# Side-chain replacements in a minibinder against a bacterial DUF86 domain-containing protein

Target sequence: MYDLEIVIDLLHKLQEALNKIQVRMQSVKSVSDLTDSAKGVEKLDLLCMPLIVIGELVKKIDKLTDQSLLKNYPAIPWAEIKGMRNIVVHDYFNIDAEEIFNTCKEDIPRLSKTVGIMISDLGRK

Starting binder sequence: NDGESDDDASLREKAEFLIALIEARFDAWQDALRNGTPEEAGFARRLMLIAIAALIDLLAINQ

This is the structural model for those sequences.
């Protein structure tokens, strides 16, 4: 049995990190926007750093819930989400900006929607 | 213990990555102060602060 208040708090932190990426992505139309200028490199960094935190939040939520919560939301590929942190941590100096762009464009909005649903579902209880 | 030590190693690895990144960005900031423009120095400092904020957030969730 897990502490629902702690898990909901972590889900809110997760939602906040996801929202930062989505806002930052509003000005990113292509991979070259992340690589071809000093402002682009700063934007890439602003996307990569929250991905590390997101991966750890998902891992902690899964651990605190004894793997009983995330399995109820099987539309999210949780293994891929955990793997996002490996892109940044293990290979930062060889980072593929296209990979970061695609993750932030495709995976992050889907996860953000699901996290909102998770918070609503747990709040009904 | 065995699964728990894996978690500790992961936190250490991520913290060491961010610390190395902060150090590199501090050096870039100092170089820009000596050899660059105020805009270049501001850019390098902001990148360093972004990495510091990430380290703080990481440590806060893994306590």
């Amino acid at each position: 049995m897990y502490d629902l208040e702690i898990v909901i708090d972590l889900l809110h932190k997760l939602q906040e990190a996801l929202n930062k990426i989505q806002v930052r992505m509003q000005s990113v139309k292509s991979v070259s926007d992340l690589t071809d200028s000093a402002k682009g490199v700063e934007k890439l960094d602003l996307l990569c750093m929250p991905l590390i935190v997101i991966g750890e939040l998902v891992k902690k939520i899964d651990k605190l819930t004894d793997q009983s919560l995330l399995k109820n939301y099987p539309a999210i590929p949780w293994a891929e989400i955990k793997g996002m942190r490996n892109i940044v941590v293990h290979d930062y100096f060889n980072i593929d900006a296209e990979e970061i762009f695609n993750t932030c464009k495709e995976d992050i909005p889907r996860l953000s929607k699901t996290v909102g649903i998770m918070i609503s579902d747990l709040g009904r209880k | 213990n065995d699964g728990e030590s894996d978690d500790d190693a992961s936190l250490r690895e991520k913290a060491e990555f961010l610390i190395a990144l902060i150090e590199a960005r501090f050096d870039a900031w100092q170089d820009a102060l000596r050899n660059g423009t105020p805009e270049e120095a501001g850019f390098a400092r902001r990148l360093m602060l972004i990495a510091i904020a990430a380290l703080i957030d990481l440590l806060a969730i893994n306590q």

The site on the DUF86 domain-containing protein was mostly helical. Target Leu46, Met49, Ile52, Val89 and Tyr92 formed a hydrophobic surface, accompanied by acidic Glu42, Asp45 and Glu56 and basic Lys60 and Lys63. The 63-residue binder engaged it mainly through Lys14, Phe17, Leu21 and Arg25 in helix 1 and a face of helix 2 running from Phe43 to Ile61.

All structures and outcomes described here were computed, with scoring at the interface, and none was measured. Each variant was made from, and compared with, the working design, meaning the best one up to that point.

## p.Ala54Ile

The p.Ala54Ile variant scored far below the starting design. Binder Ala54, in helix 2, had rested against target Met49. With the larger, β-branched isoleucine, the binder could not be placed reliably, suggesting limited room.

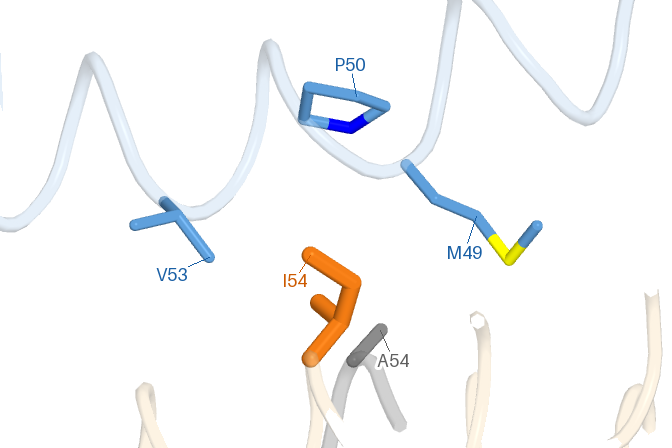
Close-up of p.Ala54Ile, with the old side chain in gray, the new one in orange and target Met49, Pro50 and Val53 in blue. In every panel, a dashed line is a polar contact in that particular model; the discussion ignores those that don't recur across predictions.

## p.Ala54Met

The replacement p.Ala54Met was predicted to impair binding severely. Methionine is flexible and unbranched, yet it too gave no dependable complex. Size, beyond branching alone, was therefore the likely problem beside target Met49.

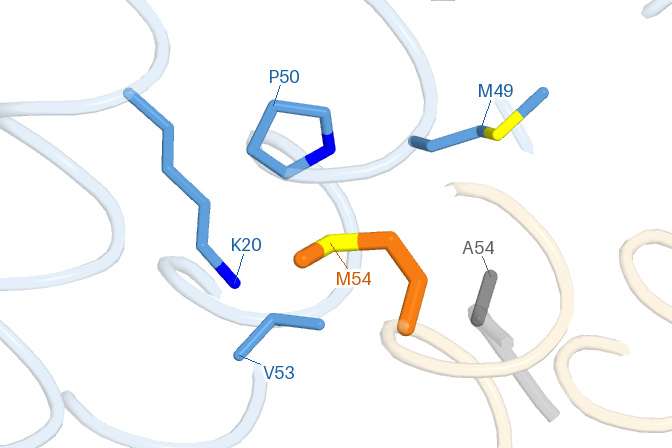
The p.Ala54Met site with target Lys20, Met49, Pro50 and Val53.

## p.Leu58Tyr

With p.Leu58Tyr, the binder scored below the starting design. Leu58 in helix 2 had packed against target Glu56. Tyrosine left the binding mode uncertain, perhaps because its rigid ring fitted poorly there.

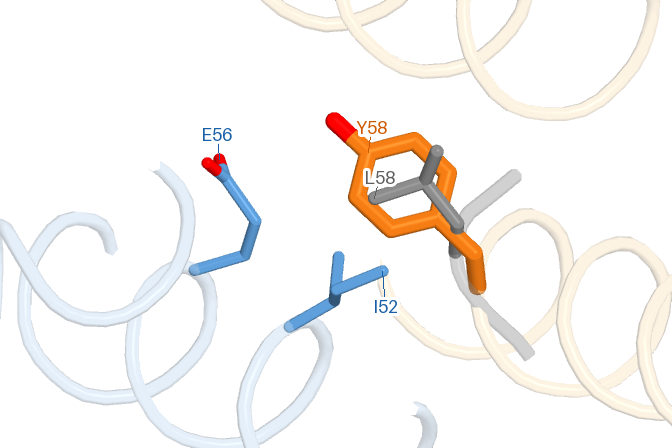
View of p.Leu58Tyr with target Ile52 and Glu56.

## p.Ala53Glu

The replacement p.Ala53Glu was predicted to improve binding and was carried forward. Binder Ala53, in helix 2, had made no consistent contact, whereas glutamate formed salt bridges with target Lys20 and Arg24. Binder Ile50 also gained packing against target Asp45. Pairing a carboxylate with this basic patch probably accounted for the gain.

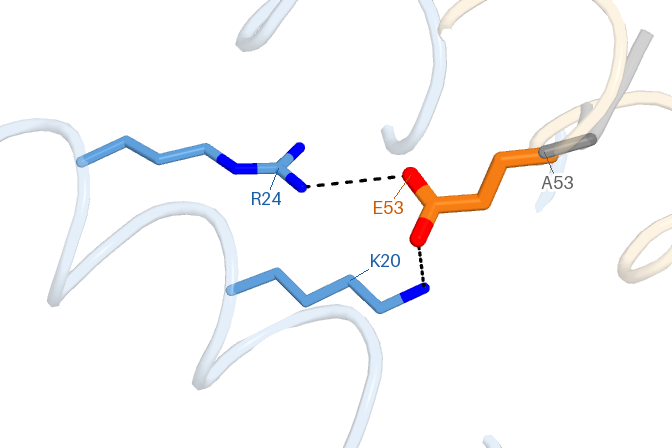
Close-up of p.Ala53Glu with target Lys20 and Arg24.

## p.Ala54Ile in the Glu53 background

Repeated with Glu53 present, p.Ala54Ile scored below the working design. Isoleucine now reached target Ile52 and Val53 as well as Met49, and binder Leu47 and Asn62 gained contacts. However, binder Lys14 and Phe17 lost target Ile52, and binder Phe43 lost target Ala38. The added bulk apparently came at the expense of existing packing.

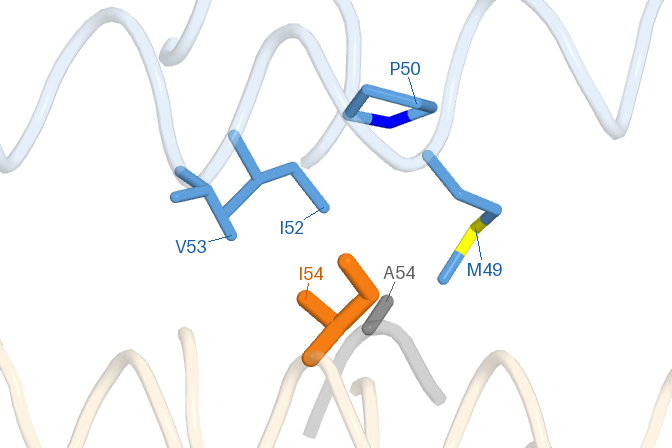
The p.Ala54Ile site with target Met49, Pro50, Ile52 and Val53.

## p.Ile61Leu

The replacement p.Ile61Leu, late in helix 2, was predicted to impair binding. Both isomers lay against target Glu56 and Leu57, but packing on target Lys60 gave way to a hydrogen bond from the binder backbone. Isoleucine's shape may have matched this surface more closely.

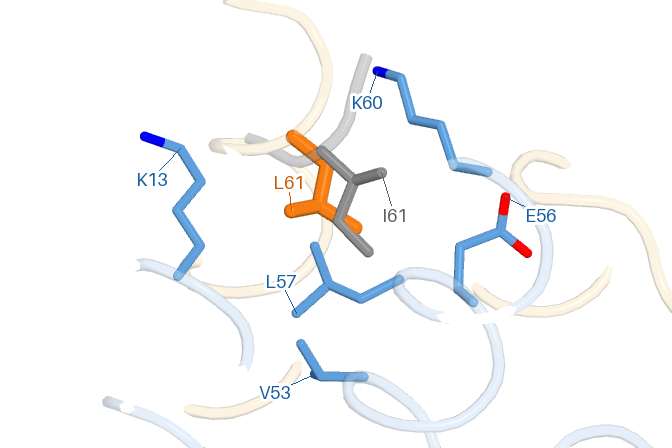
View of p.Ile61Leu with target Glu56, Leu57 and Lys60.

## p.Ile50Val

The p.Ile50Val variant scored below the working design. One carbon smaller, this helix 2 side chain still met target Leu46 and Met49 but no longer reached Asp45. Binder Arg46 also stopped packing against target Glu42, consistent with a looser fit.

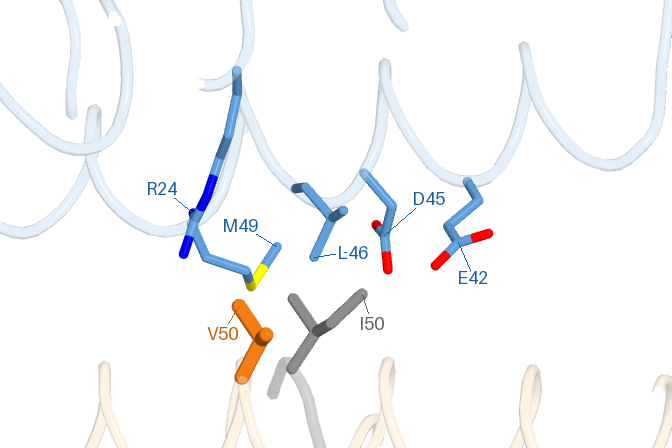
Close-up of p.Ile50Val with target Glu42, Asp45, Leu46 and Met49.

## p.Ala54Gln

With p.Ala54Gln, the binder scored far below the working design. No trustworthy complex emerged once glutamine replaced the methyl group facing target Met49. Since polar and nonpolar replacements had both fared poorly, crowding remained the simplest explanation.

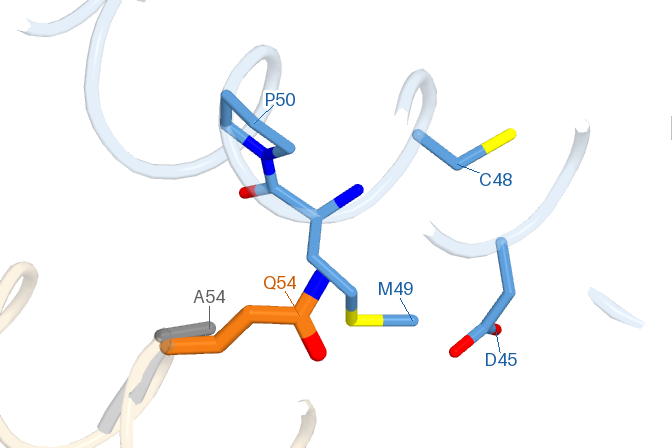
The p.Ala54Gln variant laid onto the earlier design's pose, with target Asp45, Cys48, Met49 and Pro50.

## p.Phe43Asn

The replacement p.Phe43Asn was predicted to impair binding greatly. Binder Phe43, early in helix 2, had leaned on target Ala38, and with asparagine the binder's placement became unreliable. A small polar amide presumably could not supply the ring's packing surface.

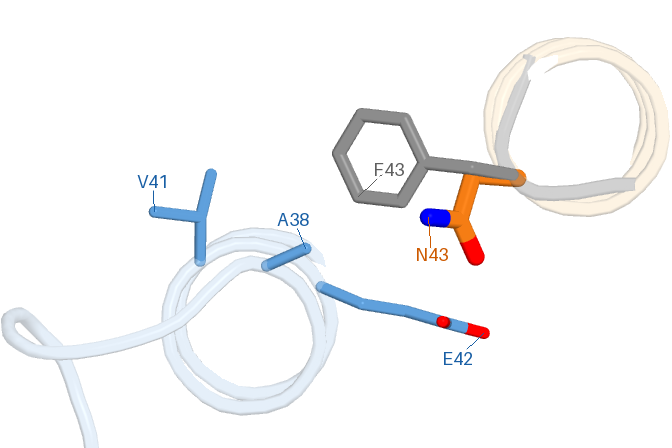
The p.Phe43Asn variant laid onto the earlier design's pose, with target Ala38, Val41 and Glu42.

## p.Gly3Tyr

The p.Gly3Tyr variant scored about level with the working design and was not kept. Glycine in the binder's N-terminal loop had no regular partner, and tyrosine only grazed target Lys63. Binder Phe43 picked up target Val41 without evident benefit.

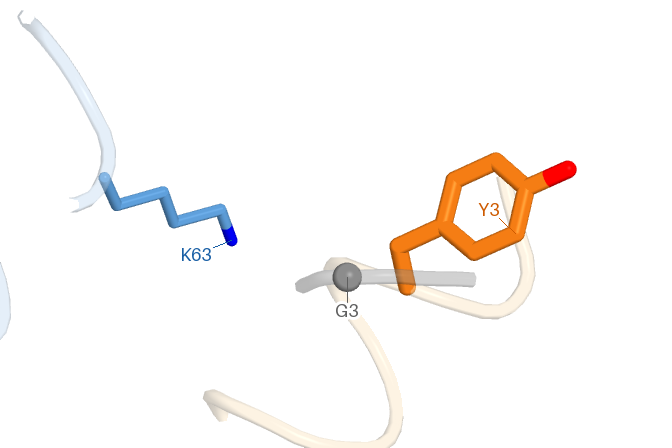
View of p.Gly3Tyr with target Lys63.

## p.Ile50Trp

With p.Ile50Trp, the binder scored below the working design. Tryptophan kept target Leu46 but lost Asp45 and Met49, and the binder shifted. New contacts from binder Leu47, Ala51 and Asn62 came with the loss of the Arg46 salt bridge to target Glu42 and of Phe43 packing on target Ala38. Taken with valine, this suggested a site sized for isoleucine.

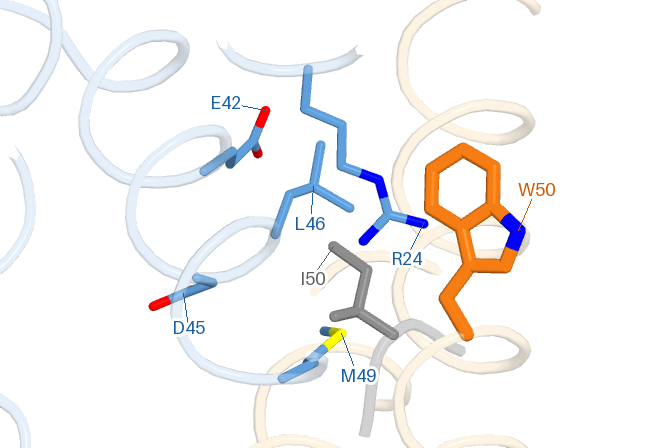
The p.Ile50Trp site with target Glu42, Asp45, Leu46 and Met49.

## p.Phe17Trp

The p.Phe17Trp variant scored far above the working design and replaced it. In helix 1, tryptophan preserved phenylalanine's packing on target Ile52, Val89 and Tyr92, added Met49, and hydrogen-bonded to the Val89 backbone. Binder Ser10 gained a hydrogen bond to target Glu56 and packing on Lys59, while binder Glu13 hydrogen-bonded to target His90. The indole probably suited this site by combining a broader surface with an NH donor that phenylalanine lacks.

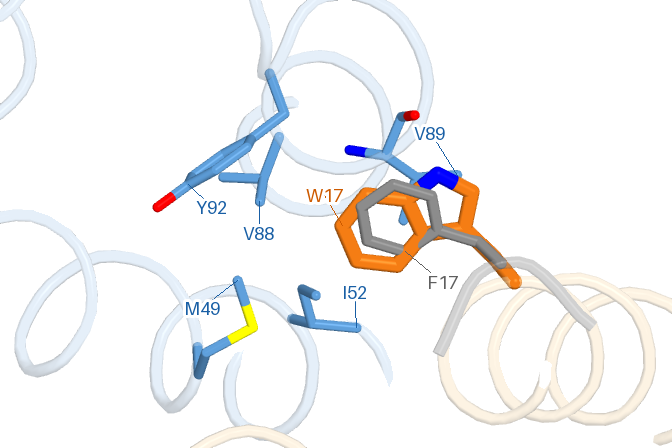
Close-up of p.Phe17Trp with target Met49, Ile52, Val88, Val89 and Tyr92.

## p.Asn62Asp

The replacement p.Asn62Asp left predicted binding essentially unchanged, so asparagine stayed. At the end of helix 2, a hydrogen bond to target Lys60 became a salt bridge, perhaps too exposed for the charge to add much.

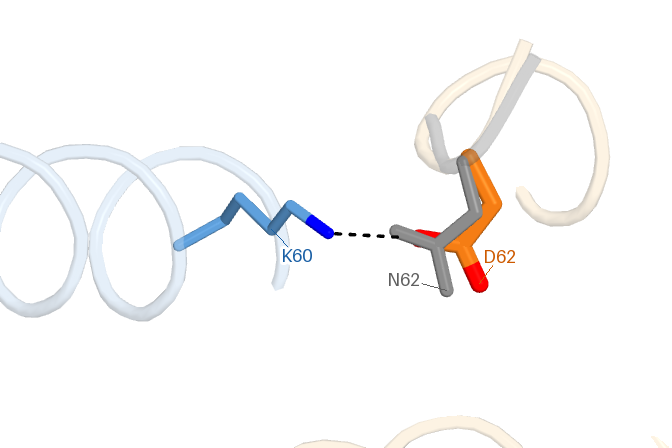
View of p.Asn62Asp with target Lys60.

## p.Trp17Ile

The replacement p.Trp17Ile was predicted to impair binding sharply. Isoleucine merely brushed target Val89 and His90, giving up the indole's packing and hydrogen bond. Binder Ser10, Glu13 and Lys14 also lost contacts, and new packing by binder Leu18 and Leu21 evidently did not compensate.

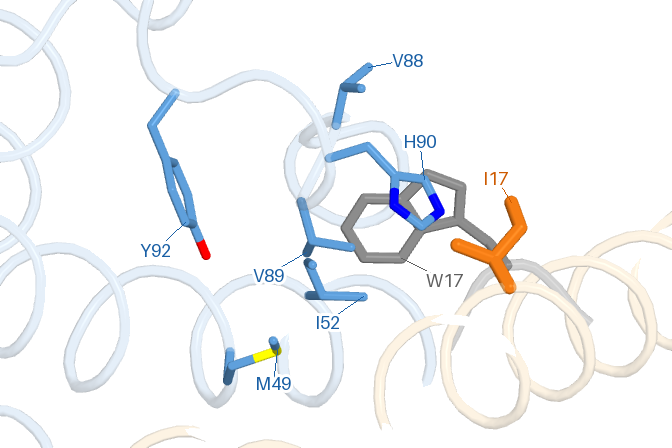
The p.Trp17Ile site with target Met49, Ile52, Val89, His90 and Tyr92.

## p.Asp7Val

The p.Asp7Val variant scored above the working design and was carried forward. Early in helix 1, aspartate had lain against target Lys60 and Lys63 without a salt bridge. Valine kept both and added target Lys59, while the backbone of binder Leu11 gained a hydrogen bond to target Glu56. A nonpolar side chain may have better suited the lysines' hydrocarbon stems.

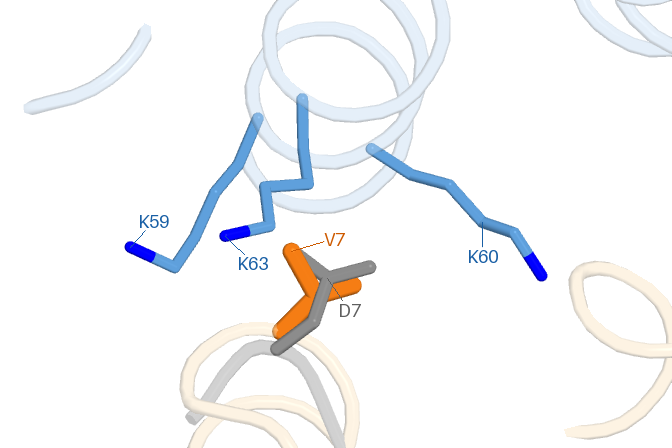
Close-up of p.Asp7Val with target Lys59, Lys60 and Lys63.

## p.Trp17Arg

With p.Trp17Arg, the binder scored far below the working design. Tryptophan's contacts dwindled to a marginal touch on target Val89. Binder Asp8 gained a salt bridge to target Lys60, but binder Asp6 and Ser10 lost contacts with target Lys59, as did binder Glu13 with target His90. Like isoleucine, the flexible, charged arginine seemed unable to cover this hydrophobic patch.

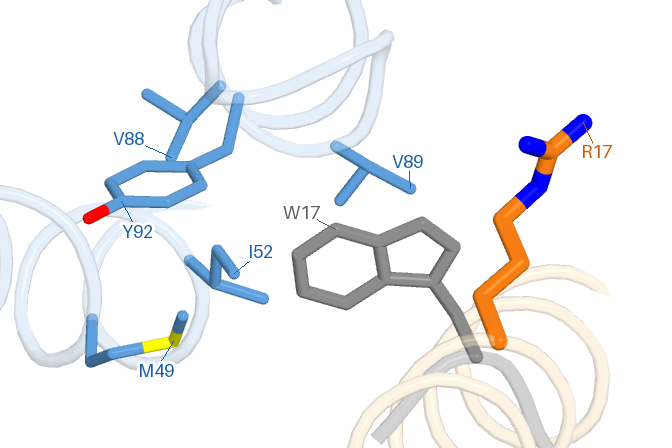
View of p.Trp17Arg with target Met49, Ile52, Val88, Val89 and Tyr92.

## p.Phe43Tyr

The p.Phe43Tyr variant scored on a par with the working design and was not adopted. Tyrosine still packed on target Ala38 and added a hydrogen bond to its backbone, but lost target Val41. In light of the asparagine variant, the shared ring appeared to matter most.

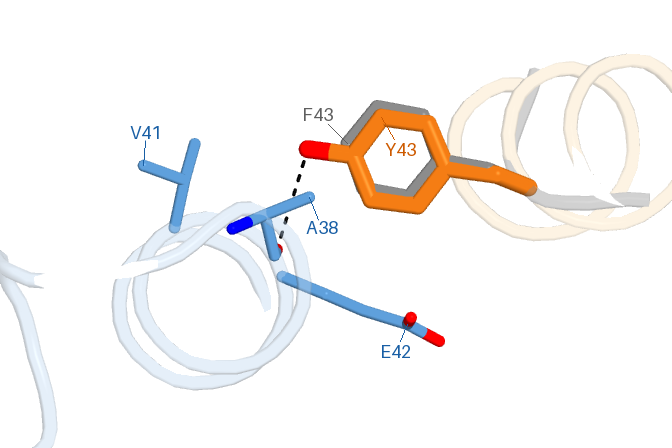
The p.Phe43Tyr site with target Ala38, Val41 and Glu42.

## p.Asp6Glu

The replacement p.Asp6Glu made little difference to predicted binding, and aspartate was retained. Either acid at this helix 1 position formed a salt bridge with target Lys59, whose flexibility probably accommodated both lengths.

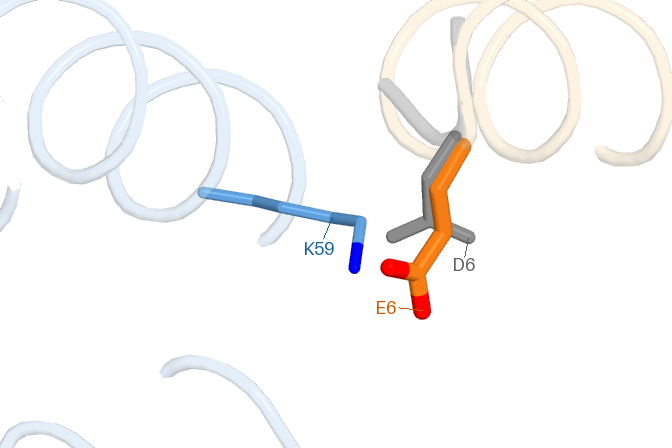
Close-up of p.Asp6Glu with target Lys59.

## p.Asp7Val + p.Phe17Trp + p.Ala53Glu

The best design overall carried p.Asp7Val + p.Phe17Trp + p.Ala53Glu. It scored far above the start, and its interface was predicted with confidence.

Final binder sequence: NDGESDVDASLREKAEWLIALIEARFDAWQDALRNGTPEEAGFARRLMLIAIEALIDLLAINQ

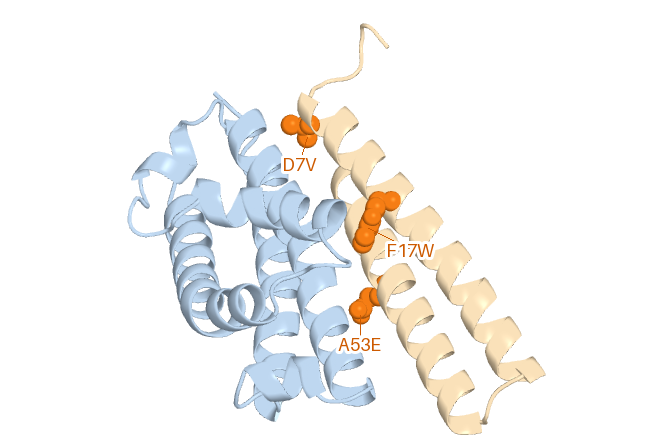
The whole final complex, with the target in pale blue, the binder in pale orange and the side chains of binder Val7, Trp17 and Glu53 as orange spheres.

## What the predictions favored

The predictions favored a closely fitted hydrophobic core. It comprised binder Trp17 against target Met49, Ile52, Val89 and Tyr92, with a hydrogen bond to the Val89 backbone, plus isoleucine at binder position 50 and a small alanine at 54. Along helix 2, they also favored an aromatic ring at 43, leucine at 58 and isoleucine at 61.

Around this core, the preferred binder residues were glutamate at 53, facing target Lys20 and Arg24, and valine at 7, against target Lys59, Lys60 and Lys63. Further modelled salt bridges joined binder Lys14, Arg25, Arg46 and Asp57 to target Glu56, Asp45, Glu42 and Lys20, respectively, although these positions were never varied. The replacements tried at binder positions 3, 6 and 62 were neutral.

The predictions argued against enlarging binder Ala54, resizing Ile50, removing the ring at 17 or 43, or placing tyrosine at 58 or leucine at 61.